# Fitting a minibinder around a tryptophan on an ASCH domain

A tryptophan sits on a helix near the end of our target, an ASCH domain-containing protein from Gammaproteobacteria. Its broad ring shares the surface with tyrosines, phenylalanines, prolines and a scattering of polar groups. Facing it is a 72-residue minibinder.

Target sequence: MRLASIEEDYWRLRNGEESHRNNPETFWIPTLDARKSLKIGDAAQIILEIEFEDENGDVYVESERGYVIVSELVSDKFIGILDFQPSCIDPDELGVYLGFGVEIPFSVEHIIDISRPPQSYIDWQLGQKPERRWSRN

Starting binder sequence: KIDFENPSSEDMSGLVPYMKVLQKKASQLGLELSESLGNEEYEEDWKEALEEKFSEEEAEKVLSFLKRFFNQ

A script picks the mutations, and each design is compared with the baseline, the best design up to that point. All structures and binding changes here come from computer predictions, with nothing measured at the bench.

At the start, the binder's first helix lays L15, V16 and M19 against that tryptophan, the target's W124, and also reaches the target's F100 and Y121. A binder loop containing E32 and S34 passes over the target's Y67 and Y121, while F69 and F70 approach W124 from the binder's third helix.

## The loop and the first helix

The first design is E32Y. The binder's E32 rests against the target's Y67 and hydrogen bonds to its S115. With tyrosine in its place, computed binding stays about the same, so the baseline stands.

Y32 still lies against Y67, and the binder's E35 takes over the bond to S115. Farther away, the binder's Q23 loses its bonds to the side chains of target D83 and Y121. The gains and losses may simply cancel.

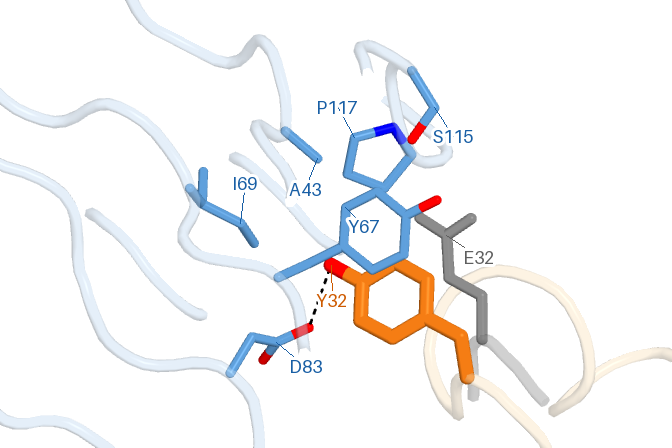
E32Y, with the old side chain in gray, the new one in orange and target residues including Y67, D83 and S115 in blue. Throughout, dashed lines are the polar contacts of just the one model drawn; only those that persist from model to model count as bonds in the text.

M19L changes a first-helix methionine that nestles among the target's F100, Y121 and W124. Computed binding goes down, and the prediction no longer places the binder reliably. Leucine is also hydrophobic, but it is shorter and branched, so it probably cannot thread between the rings as a flexible methionine can.

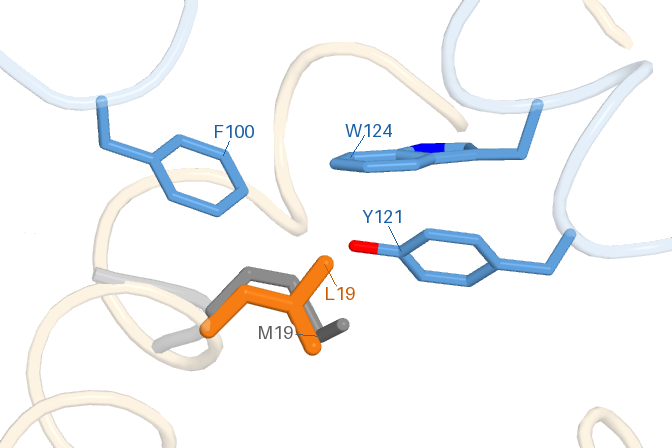
M19L beside the target's F100, Y121 and W124.

E32D shortens the loop glutamate that reaches the target's Y67 and S115, while keeping its charge. This makes little difference to predicted binding. D32 has no lasting contact with the target, although the binder's S27 gains a hydrogen bond to the backbone of target Q85. The glutamate's original contacts appear to be dispensable.

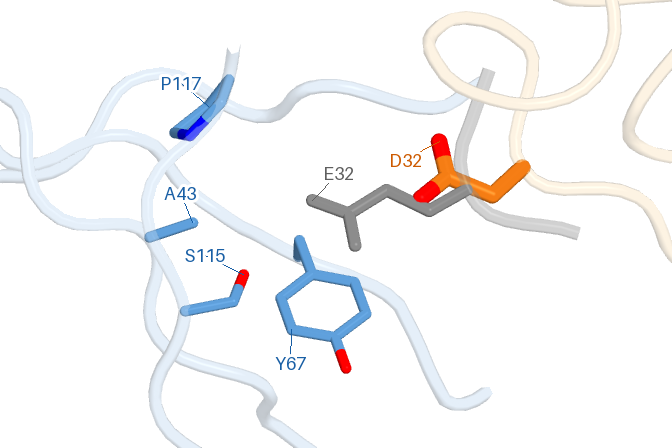
E32D with the target's A43, Y67, S115 and P117.

Next comes K24I, at a first-helix lysine that only grazes the target's Q85. Computed binding holds steady. Isoleucine settles more fully against Q85, but a nonpolar contact with a polar loop residue probably offers little, and the mutation is not kept.

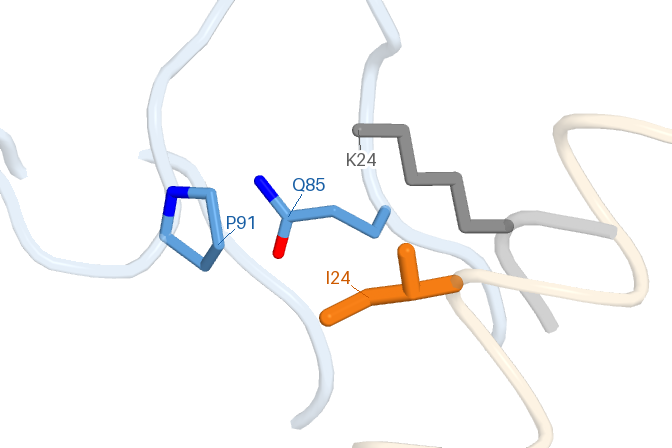
K24I near the target's Q85 and P91.

L33Q puts a polar amide in place of a loop leucine that has no consistent contact with the target. The mutation is expected to hurt, and no dependable bound arrangement emerges. Target contacts do not explain this. One possibility is that leucine holds the loop against the binder's own core, positioning its neighbors.

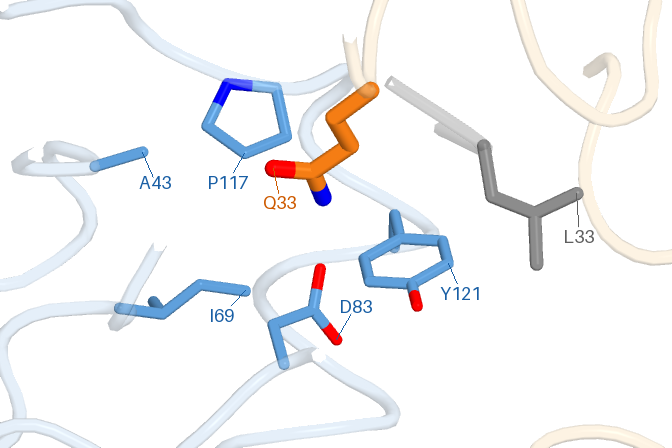
L33Q overlaid on the earlier design's pose, with the target's A43, I69, D83, P117 and Y121.

## Around the aromatic patch

In the third helix, F70H replaces a phenylalanine that presses against the target's S120, Y121 and W124, with a backbone hydrogen bond to S120. Computed binding falls, leaving the binder's placement uncertain. Histidine keeps a flat ring, but a smaller and more polar one, which likely makes a poorer cover for this aromatic surface.

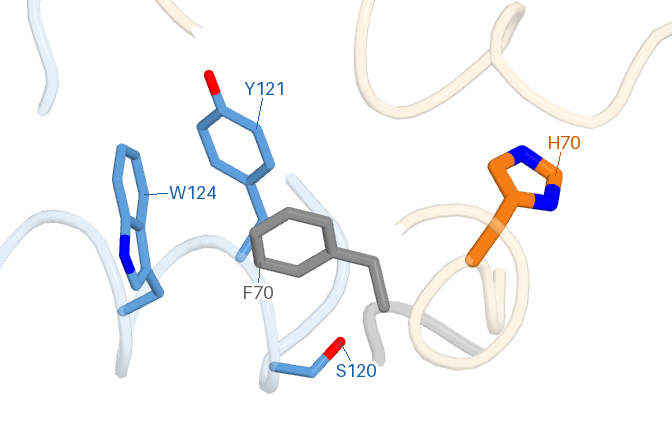
F70H superimposed on the earlier pose, next to the target's S120, Y121 and W124.

Q23R alters a well-connected residue in the first helix. The binder's Q23 hydrogen bonds to the target's Y121 and to both the backbone and side chain of D83, and it leans on F84 and F100. Arginine is expected to hurt, and the new contacts cannot be read with confidence. Its positive charge could in principle pair with D83, but the long side chain may not fit the space.

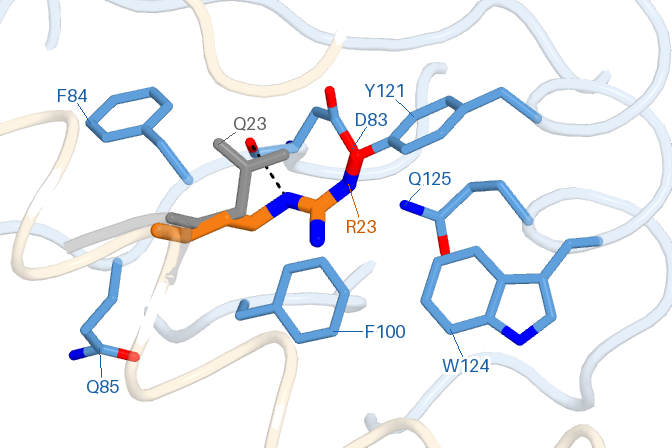
Q23R among target residues including D83, F84, F100 and Y121.

L15D/F70Y changes two binder residues that touch the target's W124, with F70 also meeting S120 and Y121. Predicted binding goes down, and the complex has no well-defined arrangement. Aspartate brings a charge to a nonpolar contact, and tyrosine adds a hydroxyl that needs room and a partner. Either could be responsible, since neither is tested alone.

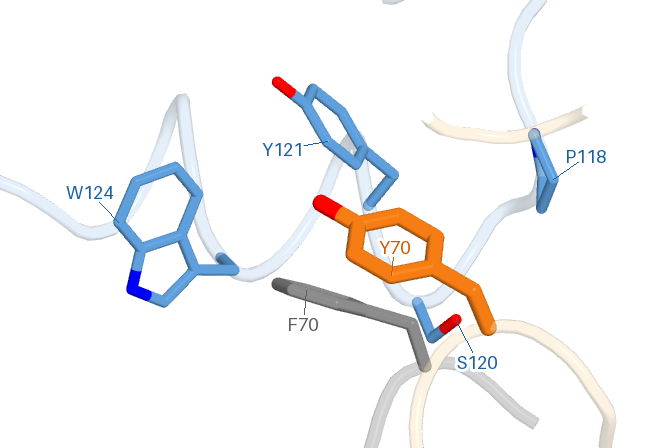
F70Y from L15D/F70Y, laid onto the earlier pose with the target's P118, S120, Y121 and W124.

V16D swaps out the first-helix valine that sits against the target's F100 and W124. Here computed binding drops, with no trustworthy placement of the binder. A carboxylate is costly to strip of water, and these aromatic rings probably offer it little in return.

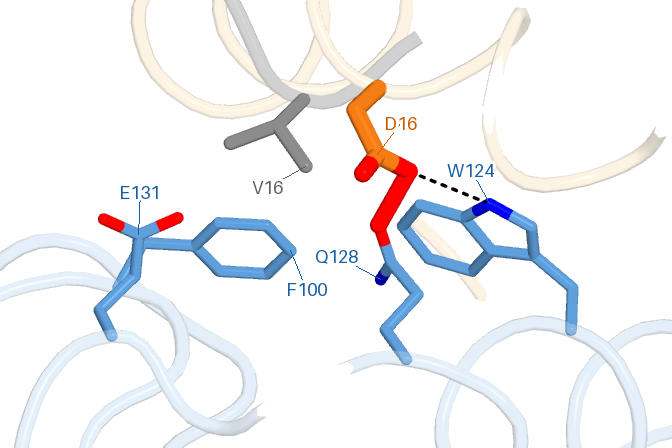
V16D with the target's F100, W124, Q128 and E131.

V16M/E35L changes the same valine along with a loop glutamate that brushes the target's R116, P117 and P118. The pair leaves computed binding roughly where it was, so the starting design remains the baseline.

M16 keeps the contacts with F100 and W124 and extends to the target's Q128, while L35 finds no regular partner. Position 16 seems to tolerate a longer hydrophobic side chain, though the two mutations could be masking each other.

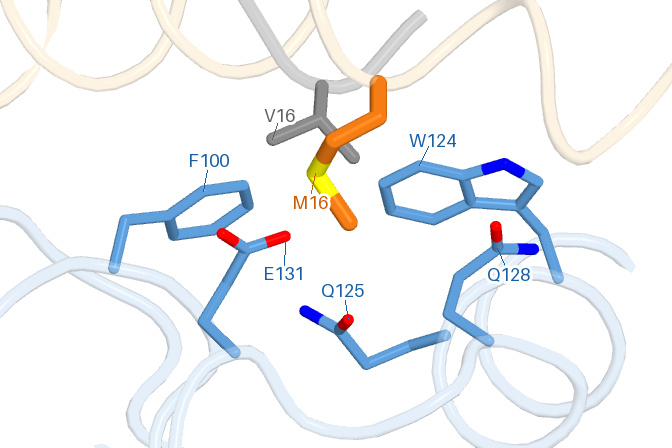
V16M from V16M/E35L, near target residues including F100, W124 and Q128.

## The middle of the first helix and its neighbors

Q23S/E32Y combines a serine in the helix with the loop tyrosine seen earlier. It replaces the glutamine bonded to the target's D83 and Y121 and the glutamate that meets Y67 and S115. Computed binding goes up, and this design becomes the baseline.

S23 touches the target's F100, and Y32 lies against its G66 and Y67. The binder's K20 also reaches target E131, and its S34 reaches target P117. Because E32Y alone changes little, the serine appears to matter, although it may need the tyrosine as a partner. A small residue at 23 perhaps lets the helix settle more comfortably.

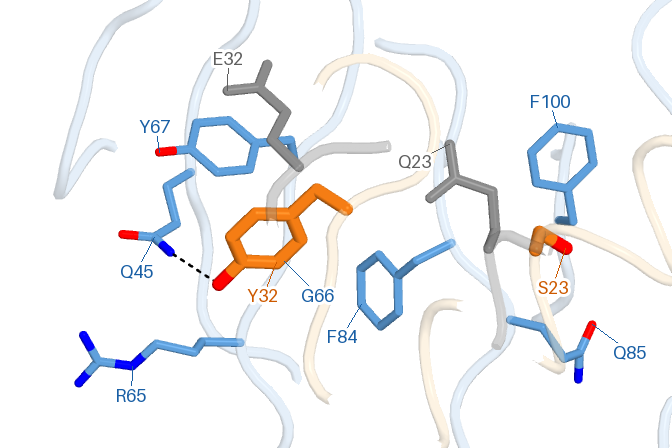
Q23S/E32Y with target residues including G66, Y67, F84 and F100.

On this new baseline, M19G/F69L removes the methionine side chain from among the target's F100, Y121 and W124, and replaces a third-helix phenylalanine that now only skims S120. Computed binding goes down sharply, and the binder has no reliable position.

Glycine would leave a gap among the rings and tends to destabilize helices. That fits the sensitivity seen with M19L, but F69L may share the blame.

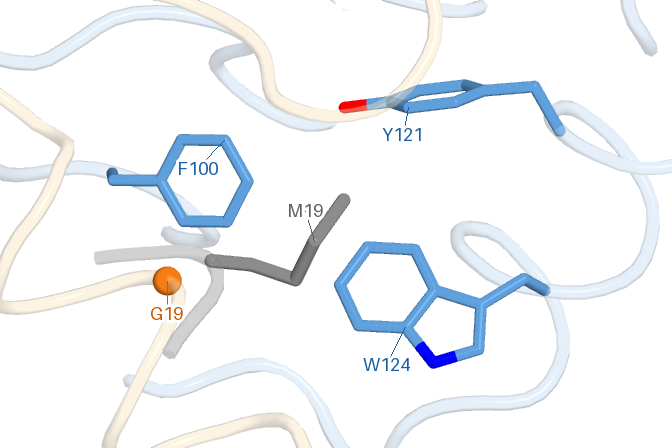
M19G from M19G/F69L, overlaid on the earlier pose with the target's F100, Y121 and W124.

S23L puts a larger, nonpolar side chain where the binder's serine touches the target's F100. It is expected to hurt. Leucine still meets F100, but the binder's M19 loses contact with target Y121, K20 with target E131, and S34 with target P117. The added bulk may nudge other parts of the binder off the surface.

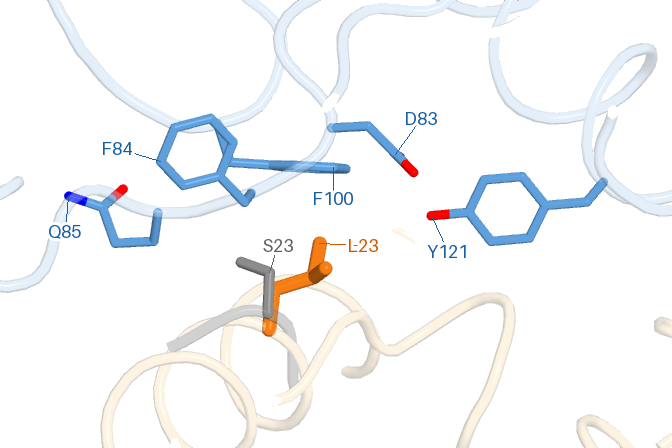
S23L beside the target's D83, F84, Q85, F100 and Y121.

S23F offers the target's F100 an aromatic ring in place of that same serine. Predicted binding declines, even though F23 contacts the target's D83, F84, F100 and Y121. The binder's Y32 also gains a hydrogen bond to D83, while its S34 lets go of target P117.

The contacts alone do not explain the decline. Together with glutamine, arginine and leucine, however, phenylalanine suggests that small size matters more at position 23 than extensive contact.

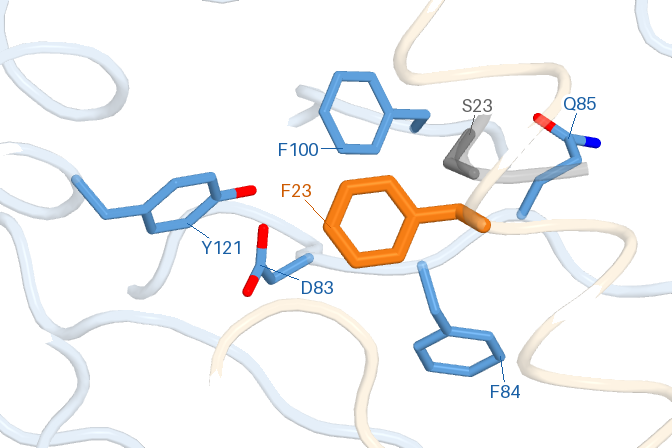
S23F amid the target's D83, F84, Q85, F100 and Y121.

## Along the loop and the flanks of the helix

E35K reverses the charge of a loop residue that, in this baseline, lightly touches the target's Y67 and S115. The mutation is expected to help, and it joins Q23S/E32Y in the baseline.

K35 makes no persistent target contact, but the binder shifts. The backbones of its S23 and S27 now hydrogen bond to the backbones of target Q85 and Y67, respectively. The binder's Q28 replaces Y32 against Y67, and its S34 leaves target P117 and Y121.

No direct contact by lysine explains the gain. The target is acidic overall, so a positive charge may help at a distance. That would be consistent with the lack of improvement from uncharged L35, although that design also carries V16M.

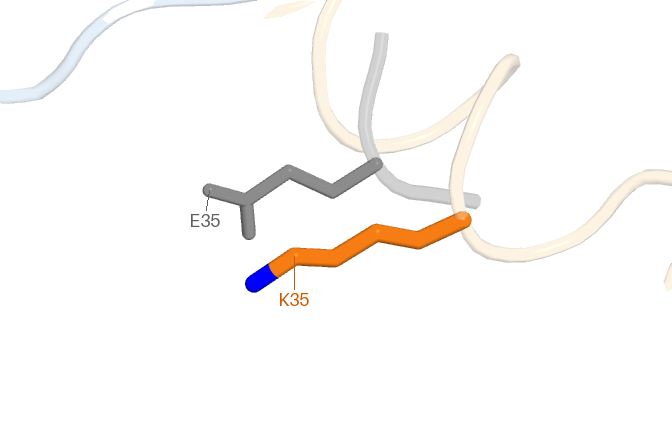
E35K, with the old binder laid onto the new pose and no target residue close enough to draw.

A26S adds a hydroxyl to a first-helix alanine that is just within reach of the target's F84. Computed binding is essentially unchanged, and alanine stays. Serine is similarly marginal to F84, while the binder's L31 picks up a contact with target P117. This position probably lies too far toward the edge for so small a change to register.

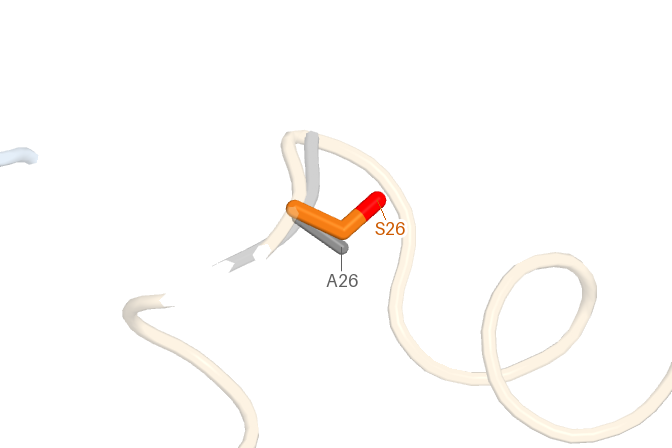
A26S, with no target residue near enough to be shown.

V16T keeps the branched shape of the binder's valine, now resting on the target's W124 and Q128, but exchanges a methyl for a hydroxyl. Computed binding goes down.

T16 makes only glancing contact with the target's W124, Q128 and E131, and the binder moves. Its Y32 engages target R65, while the backbone-to-backbone bonds that came with E35K disappear. Since aspartate also fares poorly and methionine seems tolerated, position 16 likely needs a nonpolar side chain.

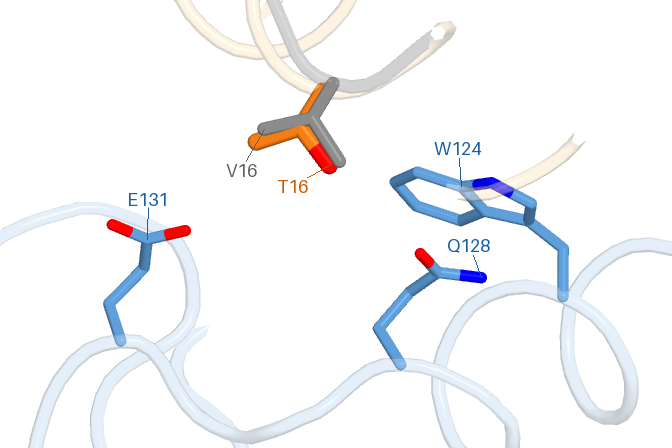
V16T next to the target's W124, Q128 and E131.

S34P replaces a loop serine that currently sits against the target's P118. Computed binding goes up by a large margin, and the mutation is kept.

P34 fits against the target's P117 and Y121 as the binder shifts position. The binder's S23 gains a hydrogen bond to the backbone of target Q85, K24 meets target S87, and S27 meets target F84. In exchange, the binder's V16 leaves target Q128, and K20 gives up a salt bridge with target E131. Proline restricts the backbone and offers a nonpolar ring that pairs well with aromatic faces, so it plausibly both steadies the loop and improves its fit.

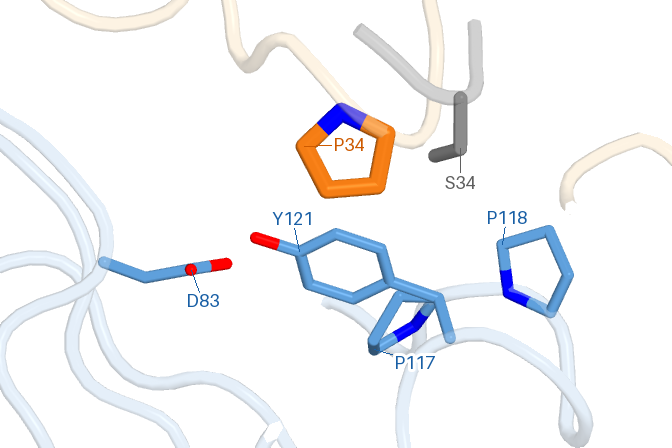
S34P, with the old binder laid onto the new pose, beside the target's D83, P117, P118 and Y121.

## The interface as a whole

The best design overall is Q23S/E32Y/S34P/E35K, with a confidently predicted interface and computed binding far above that of the start.

Its sequence: KIDFENPSSEDMSGLVPYMKVLSKKASQLGLYLPKSLGNEEYEEDWKEALEEKFSEEEAEKVLSFLKRFFNQ

In this complex, the binder's Y32 lies against the target's A43, Y67, D83 and P117 and hydrogen bonds to D83. The binder's K35 now bonds to the backbone of target R116, and its Q28 to target S87. Backbone hydrogen bonds also link the binder's M12 to target W124 and its F69 to target S120.

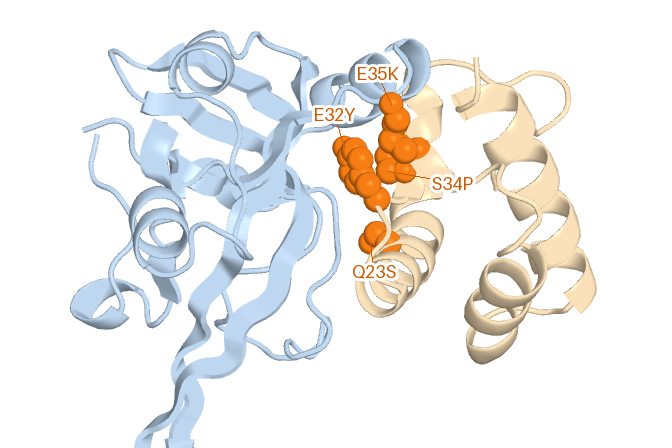
The whole final complex, with the target in pale blue, the binder in pale orange and the side chains that differ from the start as orange spheres.

The predictions favor a binder that covers the target's F100, Y121 and W124 with well-fitting hydrophobic side chains. On the binder, that means a flexible methionine at 19, a nonpolar residue at 16 and phenylalanine at 70. L15 belongs to the same patch, though it is never changed alone. Leucine is also preferred to glutamine at 33, despite having no steady target contact.

Around that core, the predictions favor a small serine at binder position 23, tested alongside tyrosine at 32, with lysine at 35 and especially proline at 34, facing the target's P117 and Y121. They argue against polar or charged groups on the aromatic patch, shortening the side chain at 19, and putting a bulky residue at 23, even one that touches more of the target.